Student: The target is exodeoxyribonuclease, with this sequence: MRVVTLNVNGIRAAAAKGLADWLKDQKPDVICLQEVRCLPEQLPRELGKLEGYHAYWHPAEKAGYSGVGLLCREKPKDLQVGMGSDFDREGRFLRAVFDGYSVASVYVPSGSSGPVRQAEKMRFLGEFLPFLEGLEGENILCGDFNIAHKPIDLKNWKANQQNSGFLPEERAWIDDLLNAGYIDVFRELVGPEAVHYSWWSQRGQARAKNVGWRLDYHFSTPGLAGVAHSPRIHPEPLLSDHAPVVIDYAL

The starting binder is: MARFRASRSITGWRVEGDDATVYVNRNPRTGEVRPVAGQSDAAGFAELFRYLADNIDEVAAELRAVR

Tutor: All the structures and outcomes here are computed predictions, and none has been tested by experiment.

Student: Does Y23→R hurt or help the binder?

Tutor: It hurts predicted binding, so the start remains the working design. Y23, on the binder's third strand, rests against target L79 and V81, and with arginine there is no reliable pose. A charged group probably suits that hydrophobic patch less well than a ring.

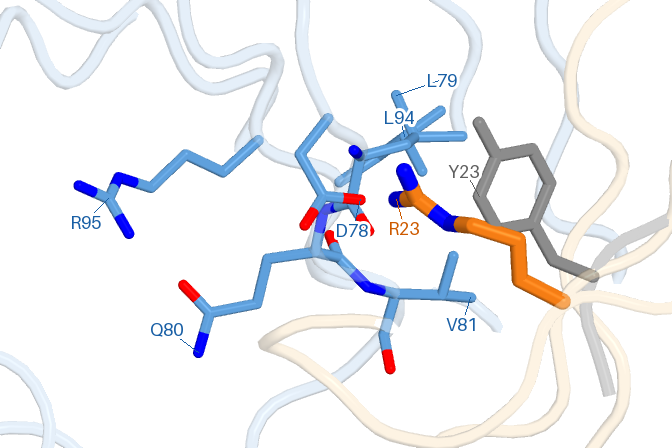
Y23→R laid onto the earlier pose near target L79 and V81, with the old side chain gray, the new one orange and target residues blue. Throughout, dashed lines are the polar contacts of just the one model drawn; only those that persist from model to model count as bonds in the text.

Student: I'm thinking about D41→A with F45→L. Worth it?

Tutor: Probably not; binding is predicted to fall. The binder's loop residue D41 only grazes the target around H54 and A55, while F45, on its first helix, leans on target P40. This design cannot be placed with confidence, and the effects of the two swaps cannot be separated.

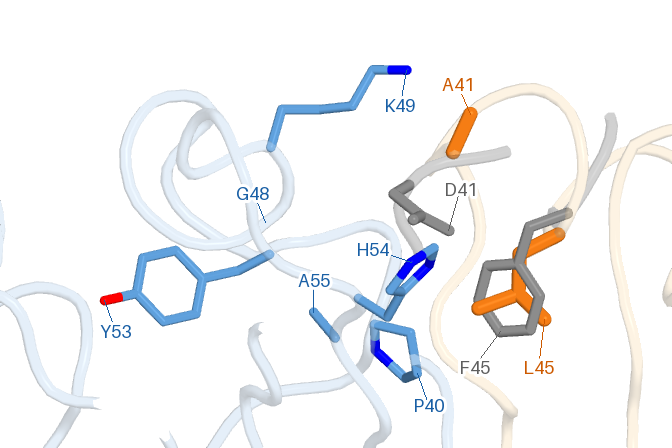
D41→A and F45→L laid onto the earlier pose, beside target P40, H54 and A55.

Student: Do N25→Q and G38→A leave binding intact?

Tutor: Yes, and they are predicted to improve it, so this becomes the working design. On the binder's third strand, Q25 keeps the hydrogen bond to the backbone of target V81 and now also packs against that residue. In the binder's loop, A38 keeps the backbone bond to target W57 and adds contact with target P40. Binder D41 also engages target H54 and A55. Slightly larger side chains may fill spare room, though neither swap can take the credit alone.

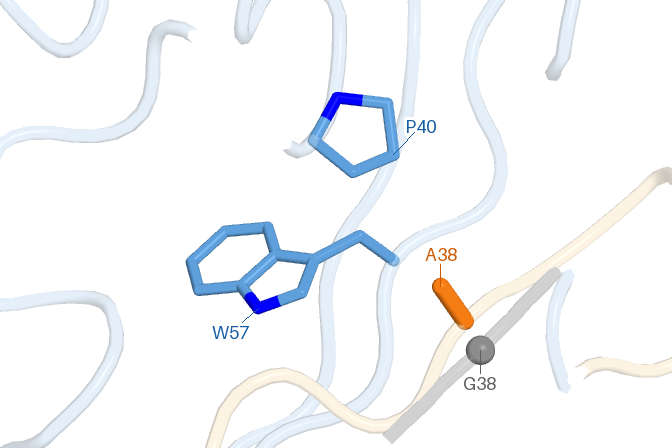
G38→A beside target P40 and W57.

Student: Do A37→Q and Q39→M help or hurt?

Tutor: They hurt predicted binding badly. In the working design's loop, A37 sits against target H58 and V81, and Q39 against target Y56. No dependable pose survives the swaps. Glutamine might be too large for the alanine's space, but methionine could also be responsible.

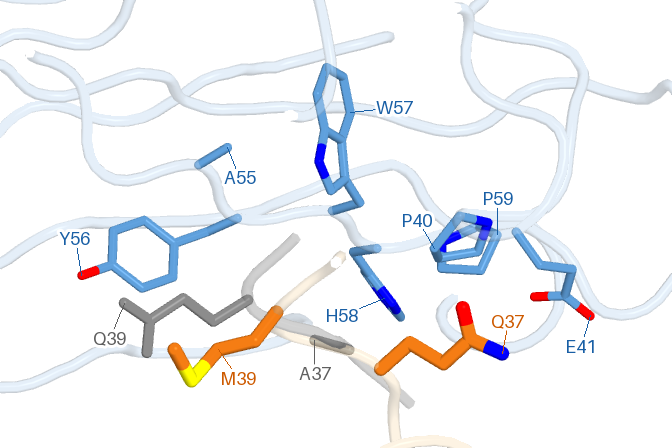
A37→Q and Q39→M near target Y56, W57 and H58.

Student: Would R14→F with R29→A be worthwhile?

Tutor: Probably not; a large drop in binding is expected, with no convincing pose. R14, on the binder's second strand, forms a salt bridge with target D78, whereas its loop residue R29 only brushes target G84 and D86. Losing the bridge seems the likelier cause, though that swap is not isolated.

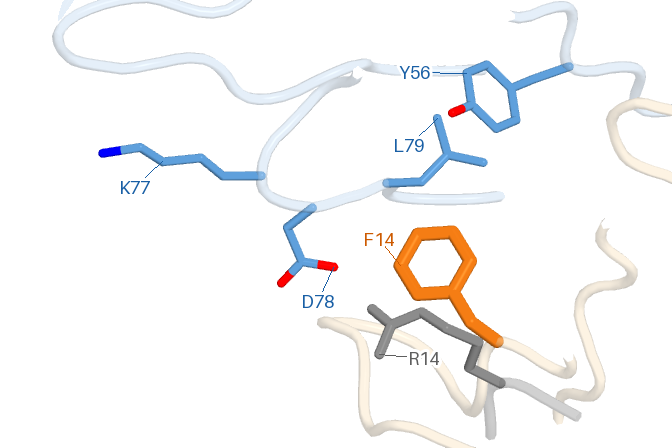
R14→F beside target K77, D78 and L79.

Student: Does binding survive Q25→F with T30→E?

Tutor: No, it is predicted to suffer greatly, and the binder's placement becomes uncertain. Phenylalanine cannot supply Q25's side-chain hydrogen bond to target V81. The binder's loop residue T30 lies just within reach of target D86, so glutamate there might add repulsion.

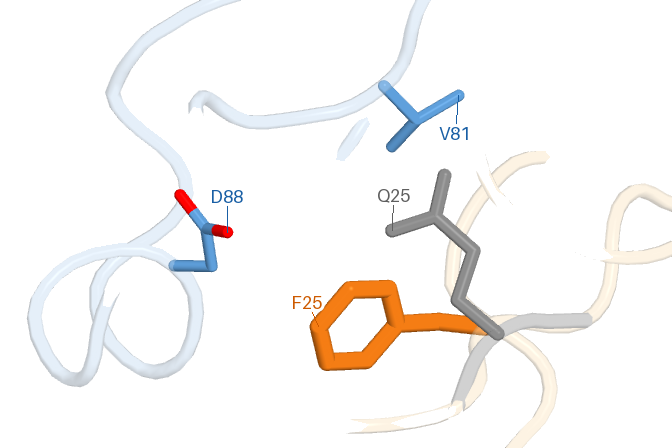
Q25→F near target V81 and D88.

Student: And Q25→F with E32→Y: help or harm?

Tutor: Severe harm to predicted binding, again without a trustworthy pose. Besides replacing Q25, this removes the salt bridge from E32, on the binder's fourth strand, to target R89, although it also takes a negative charge away from target E61. Both designs with F25 fare badly, which casts suspicion on the ring without isolating it.

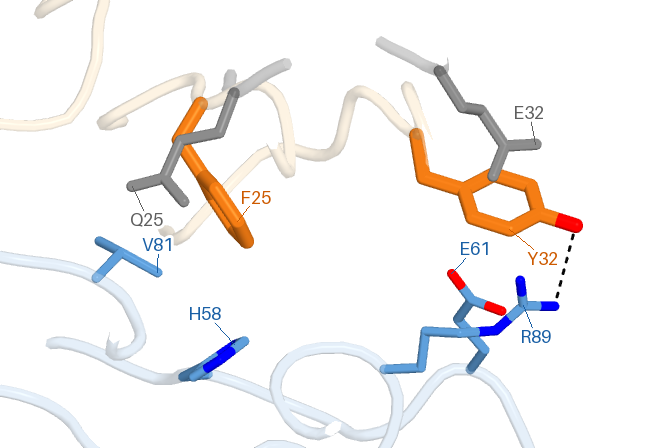
Q25→F and E32→Y near target E61, V81 and R89.

Student: Is Q39→W with R50→Y worth making?

Tutor: Probably not; binding is predicted to fall sharply. Binder Q39 lies against target Y56, and R50, on the binder's first helix, pairs with target E41. Tyrosine gives up that salt bridge and tryptophan adds bulk to the loop. Either could matter, and there is no reliable pose to judge from.

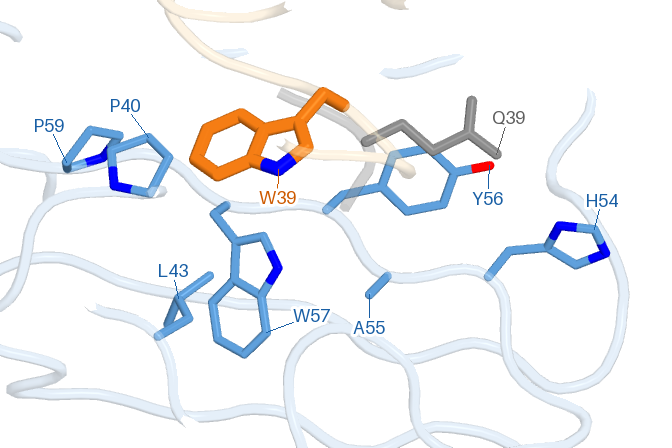
Q39→W near target P40, Y56 and W57.

Student: Do Q25→D and A38→G preserve binding?

Tutor: No, predicted binding weakens and the pose is uncertain. Glycine removes the methyl group that meets target P40, while aspartate puts a shorter, charged side chain where Q25 meets target V81. That fits the idea that the packing gained earlier is useful.

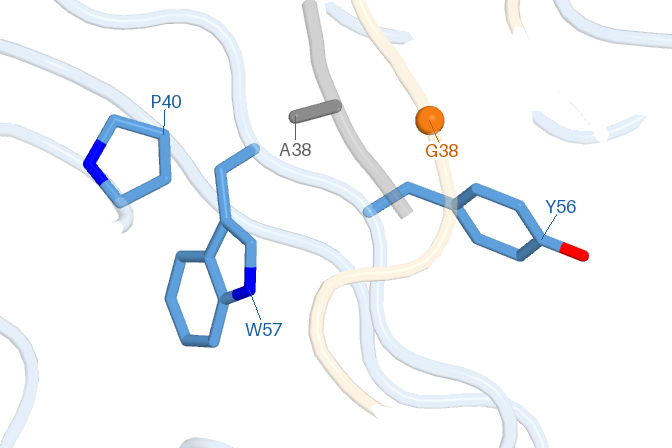
A38→G beside target P40, Y56 and W57.

Student: Tell me whether T11→N with Q39→W hurts or helps.

Tutor: It is predicted to hurt binding. These binder loop residues touch target Q80 and Y56, respectively, and their replacements yield no settled pose. Tryptophan at 39 now appears in two poorer designs, but always with another swap, so its own cost is unclear.

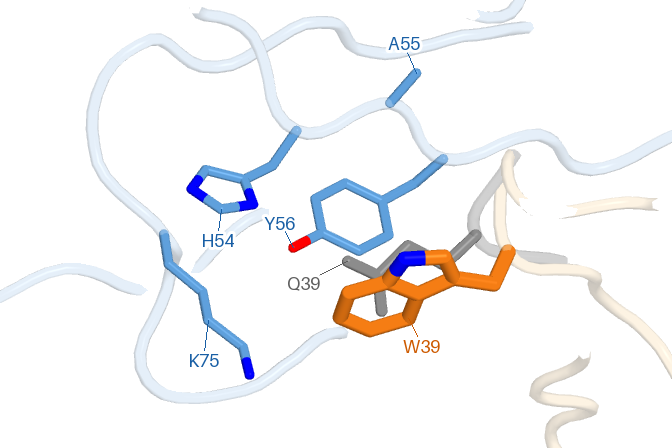
Q39→W near target H54, Y56 and K75.

Student: What about Q39→F alone? Worth it?

Tutor: Not for binding; little change is expected, and the working design keeps Q39. Phenylalanine trades contact with target Y56 for packing on target P40 and W57, plus a backbone bond to the latter. The pose shifts, with binder T11 leaving target Q80 and bonding to target L79. The gains and losses may roughly cancel.

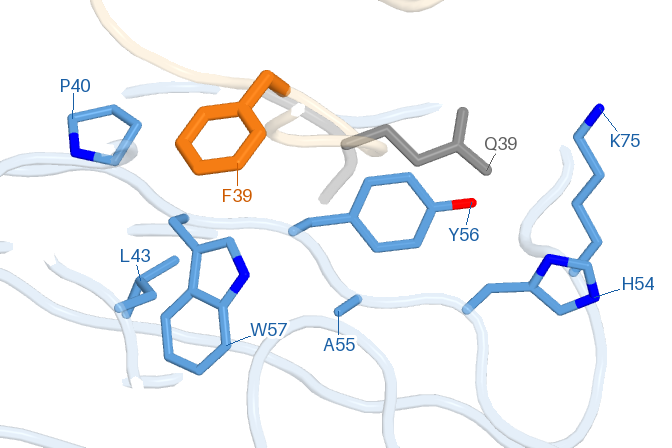
Q39→F among target P40, Y56 and W57.

Student: Do A38→V and S40→D leave binding intact?

Tutor: No, they impair it in the prediction. Valine keeps alanine's contacts with target P40 and W57. In the same binder loop, aspartate still bonds to target A55, but loses serine's hydrogen bonds to target W57 and the backbone of G48. That points toward the loss of serine, without clearing valine.

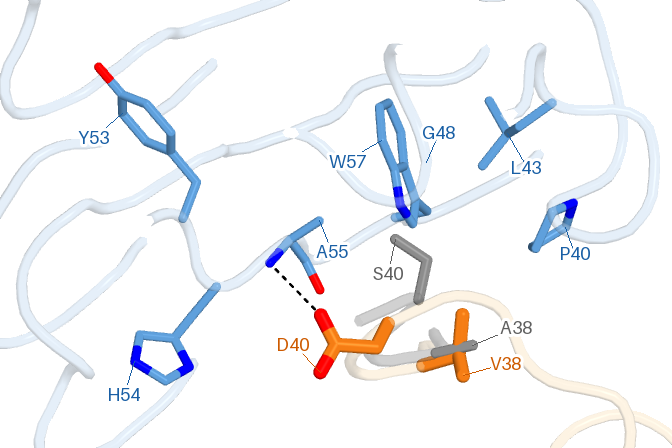
S40→D and A38→V near target P40, G48, A55 and W57.

Student: Do N27→D and F45→D hurt or help?

Tutor: They help predicted binding, and both enter the working design. On the binder's helix, position 45 exchanges packing on target P40 and L43 for a salt bridge with target K75. On its third strand, N27 only skims target S85 and D86, and D27 has no lasting contact.

The pose also shifts. Binder T11 gains a bond to the backbone of target L79, and binder R14 trades its bridge with target D78 for a bond to the backbone of target K77. Binder Q25 loses its hydrogen bond to target V81. The benefit may come from the new charge pair or from this wider rearrangement.

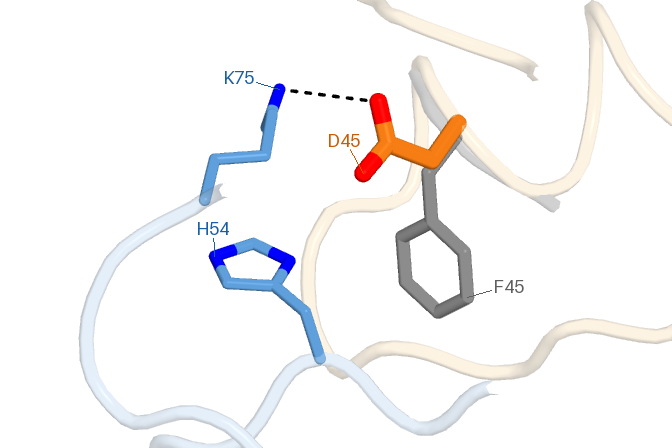
F45→D near target H54 and K75, with the old binder laid onto the new pose.

Student: I'm considering V36→I with Q39→F. Worth it?

Tutor: Probably not; computed binding drops steeply. In the shifted pose, binder Q39 touches target G48 and hydrogen-bonds to target A55 and W57, whereas phenylalanine only meets target P40. In the same loop, I36 keeps valine's contact with target V81 but loses L79. The bridge from binder D45 to target K75 disappears too. Q39→F is about neutral in the earlier pose, so either glutamine's new role or the added isoleucine may explain the difference.

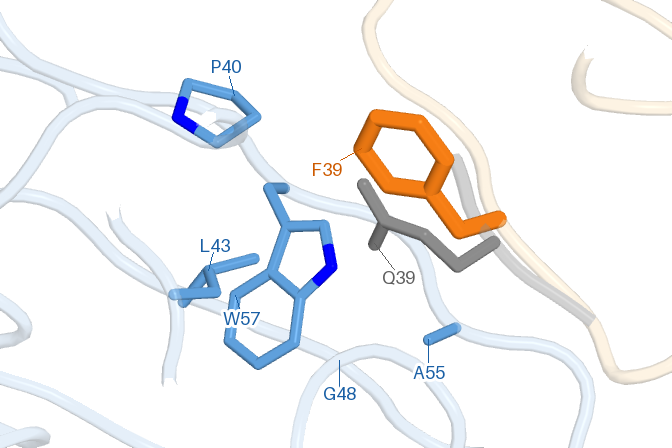
Q39→F near target P40, G48, A55 and W57.

Student: Does Y23→F keep binding intact?

Tutor: Yes, and predicted binding improves, so the working design takes it. The ring still packs against target Y56 and P76 through L79, but tyrosine's hydrogen bonds to the target backbone are gone. Binder S40 now hydrogen-bonds to target H54 instead of just touching it. These contacts don't clearly explain the gain; perhaps burying the hydroxyl costs more than its bonds repay.

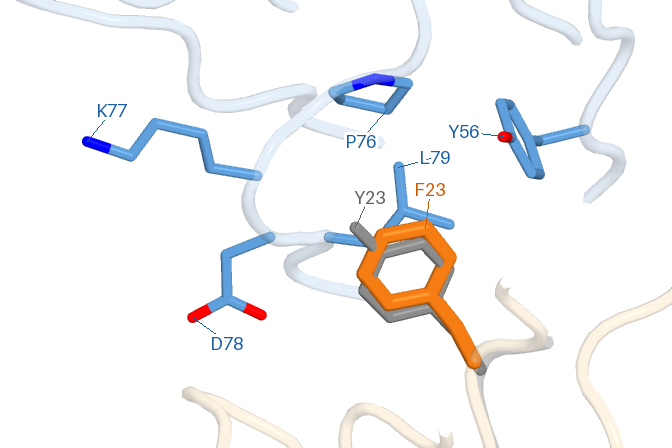
Y23→F against target Y56 and P76 through L79.

Student: Do R14→I and F23→P help or hurt?

Tutor: They hurt predicted binding greatly, leaving no credible pose. Isoleucine's side chain cannot hydrogen-bond to target K77 as arginine's can. Proline removes the ring's broad contact with the target and may also distort the binder's third strand.

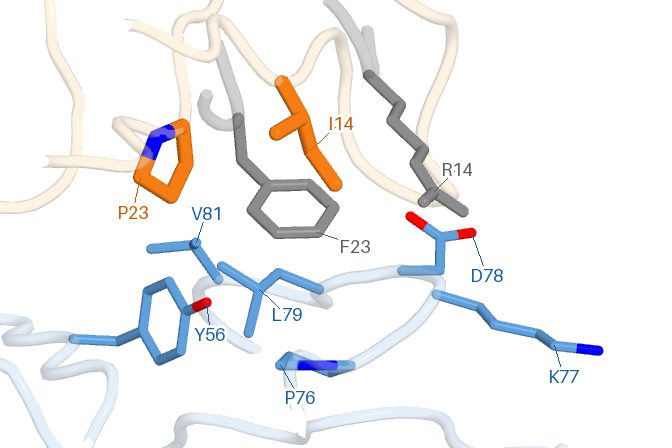
F23→P and R14→I near target Y56, K77 and L79.

Student: Which design comes out best overall?

Tutor: The one carrying Y23→F, N25→Q, N27→D, G38→A and F45→D. It has a confidently modelled interface and is predicted to bind far better than the start: MARFRASRSITGWRVEGDDATVFVQRDPRTGEVRPVAAQSDAAGDAELFRYLADNIDEVAAELRAVR

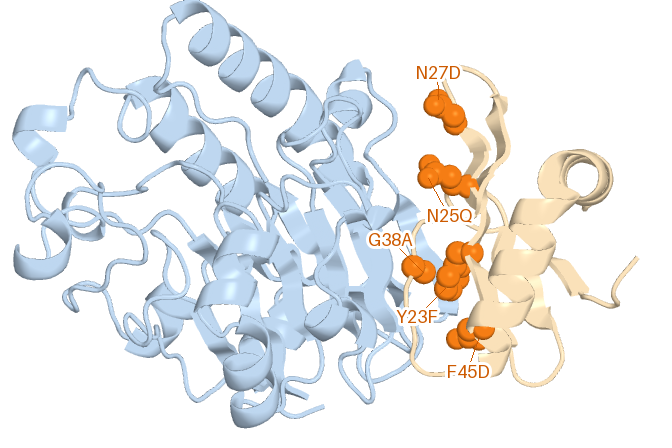
The final complex, with the target pale blue, the binder pale orange and side chains that differ from the start as orange spheres.

Student: So what does this target want from a binder?

Tutor: The predictions favor an aromatic ring at binder position 23, with phenylalanine preferred to tyrosine, lying on target Y56 and P76 through L79. Nearby, binder I10, T11 and R14 hold the target stretch from K77 to V81 through packing and hydrogen bonds, while binder Q25 and V36 cover target V81.

In the binder's loop, they favor small residues at 37 and 38, glutamine at 39 and serine at 40, which together engage target H54 through W57. Aspartate at binder position 45 supplies a partner for target K75.

They disfavor arginine at binder position 23. With less certainty, because these swaps come in pairs, they also argue against proline at 23, phenylalanine or aspartate at 25, hydrophobic replacements for R14, aspartate at 40, and large rings at 39, especially once glutamine there is hydrogen-bonded to the target.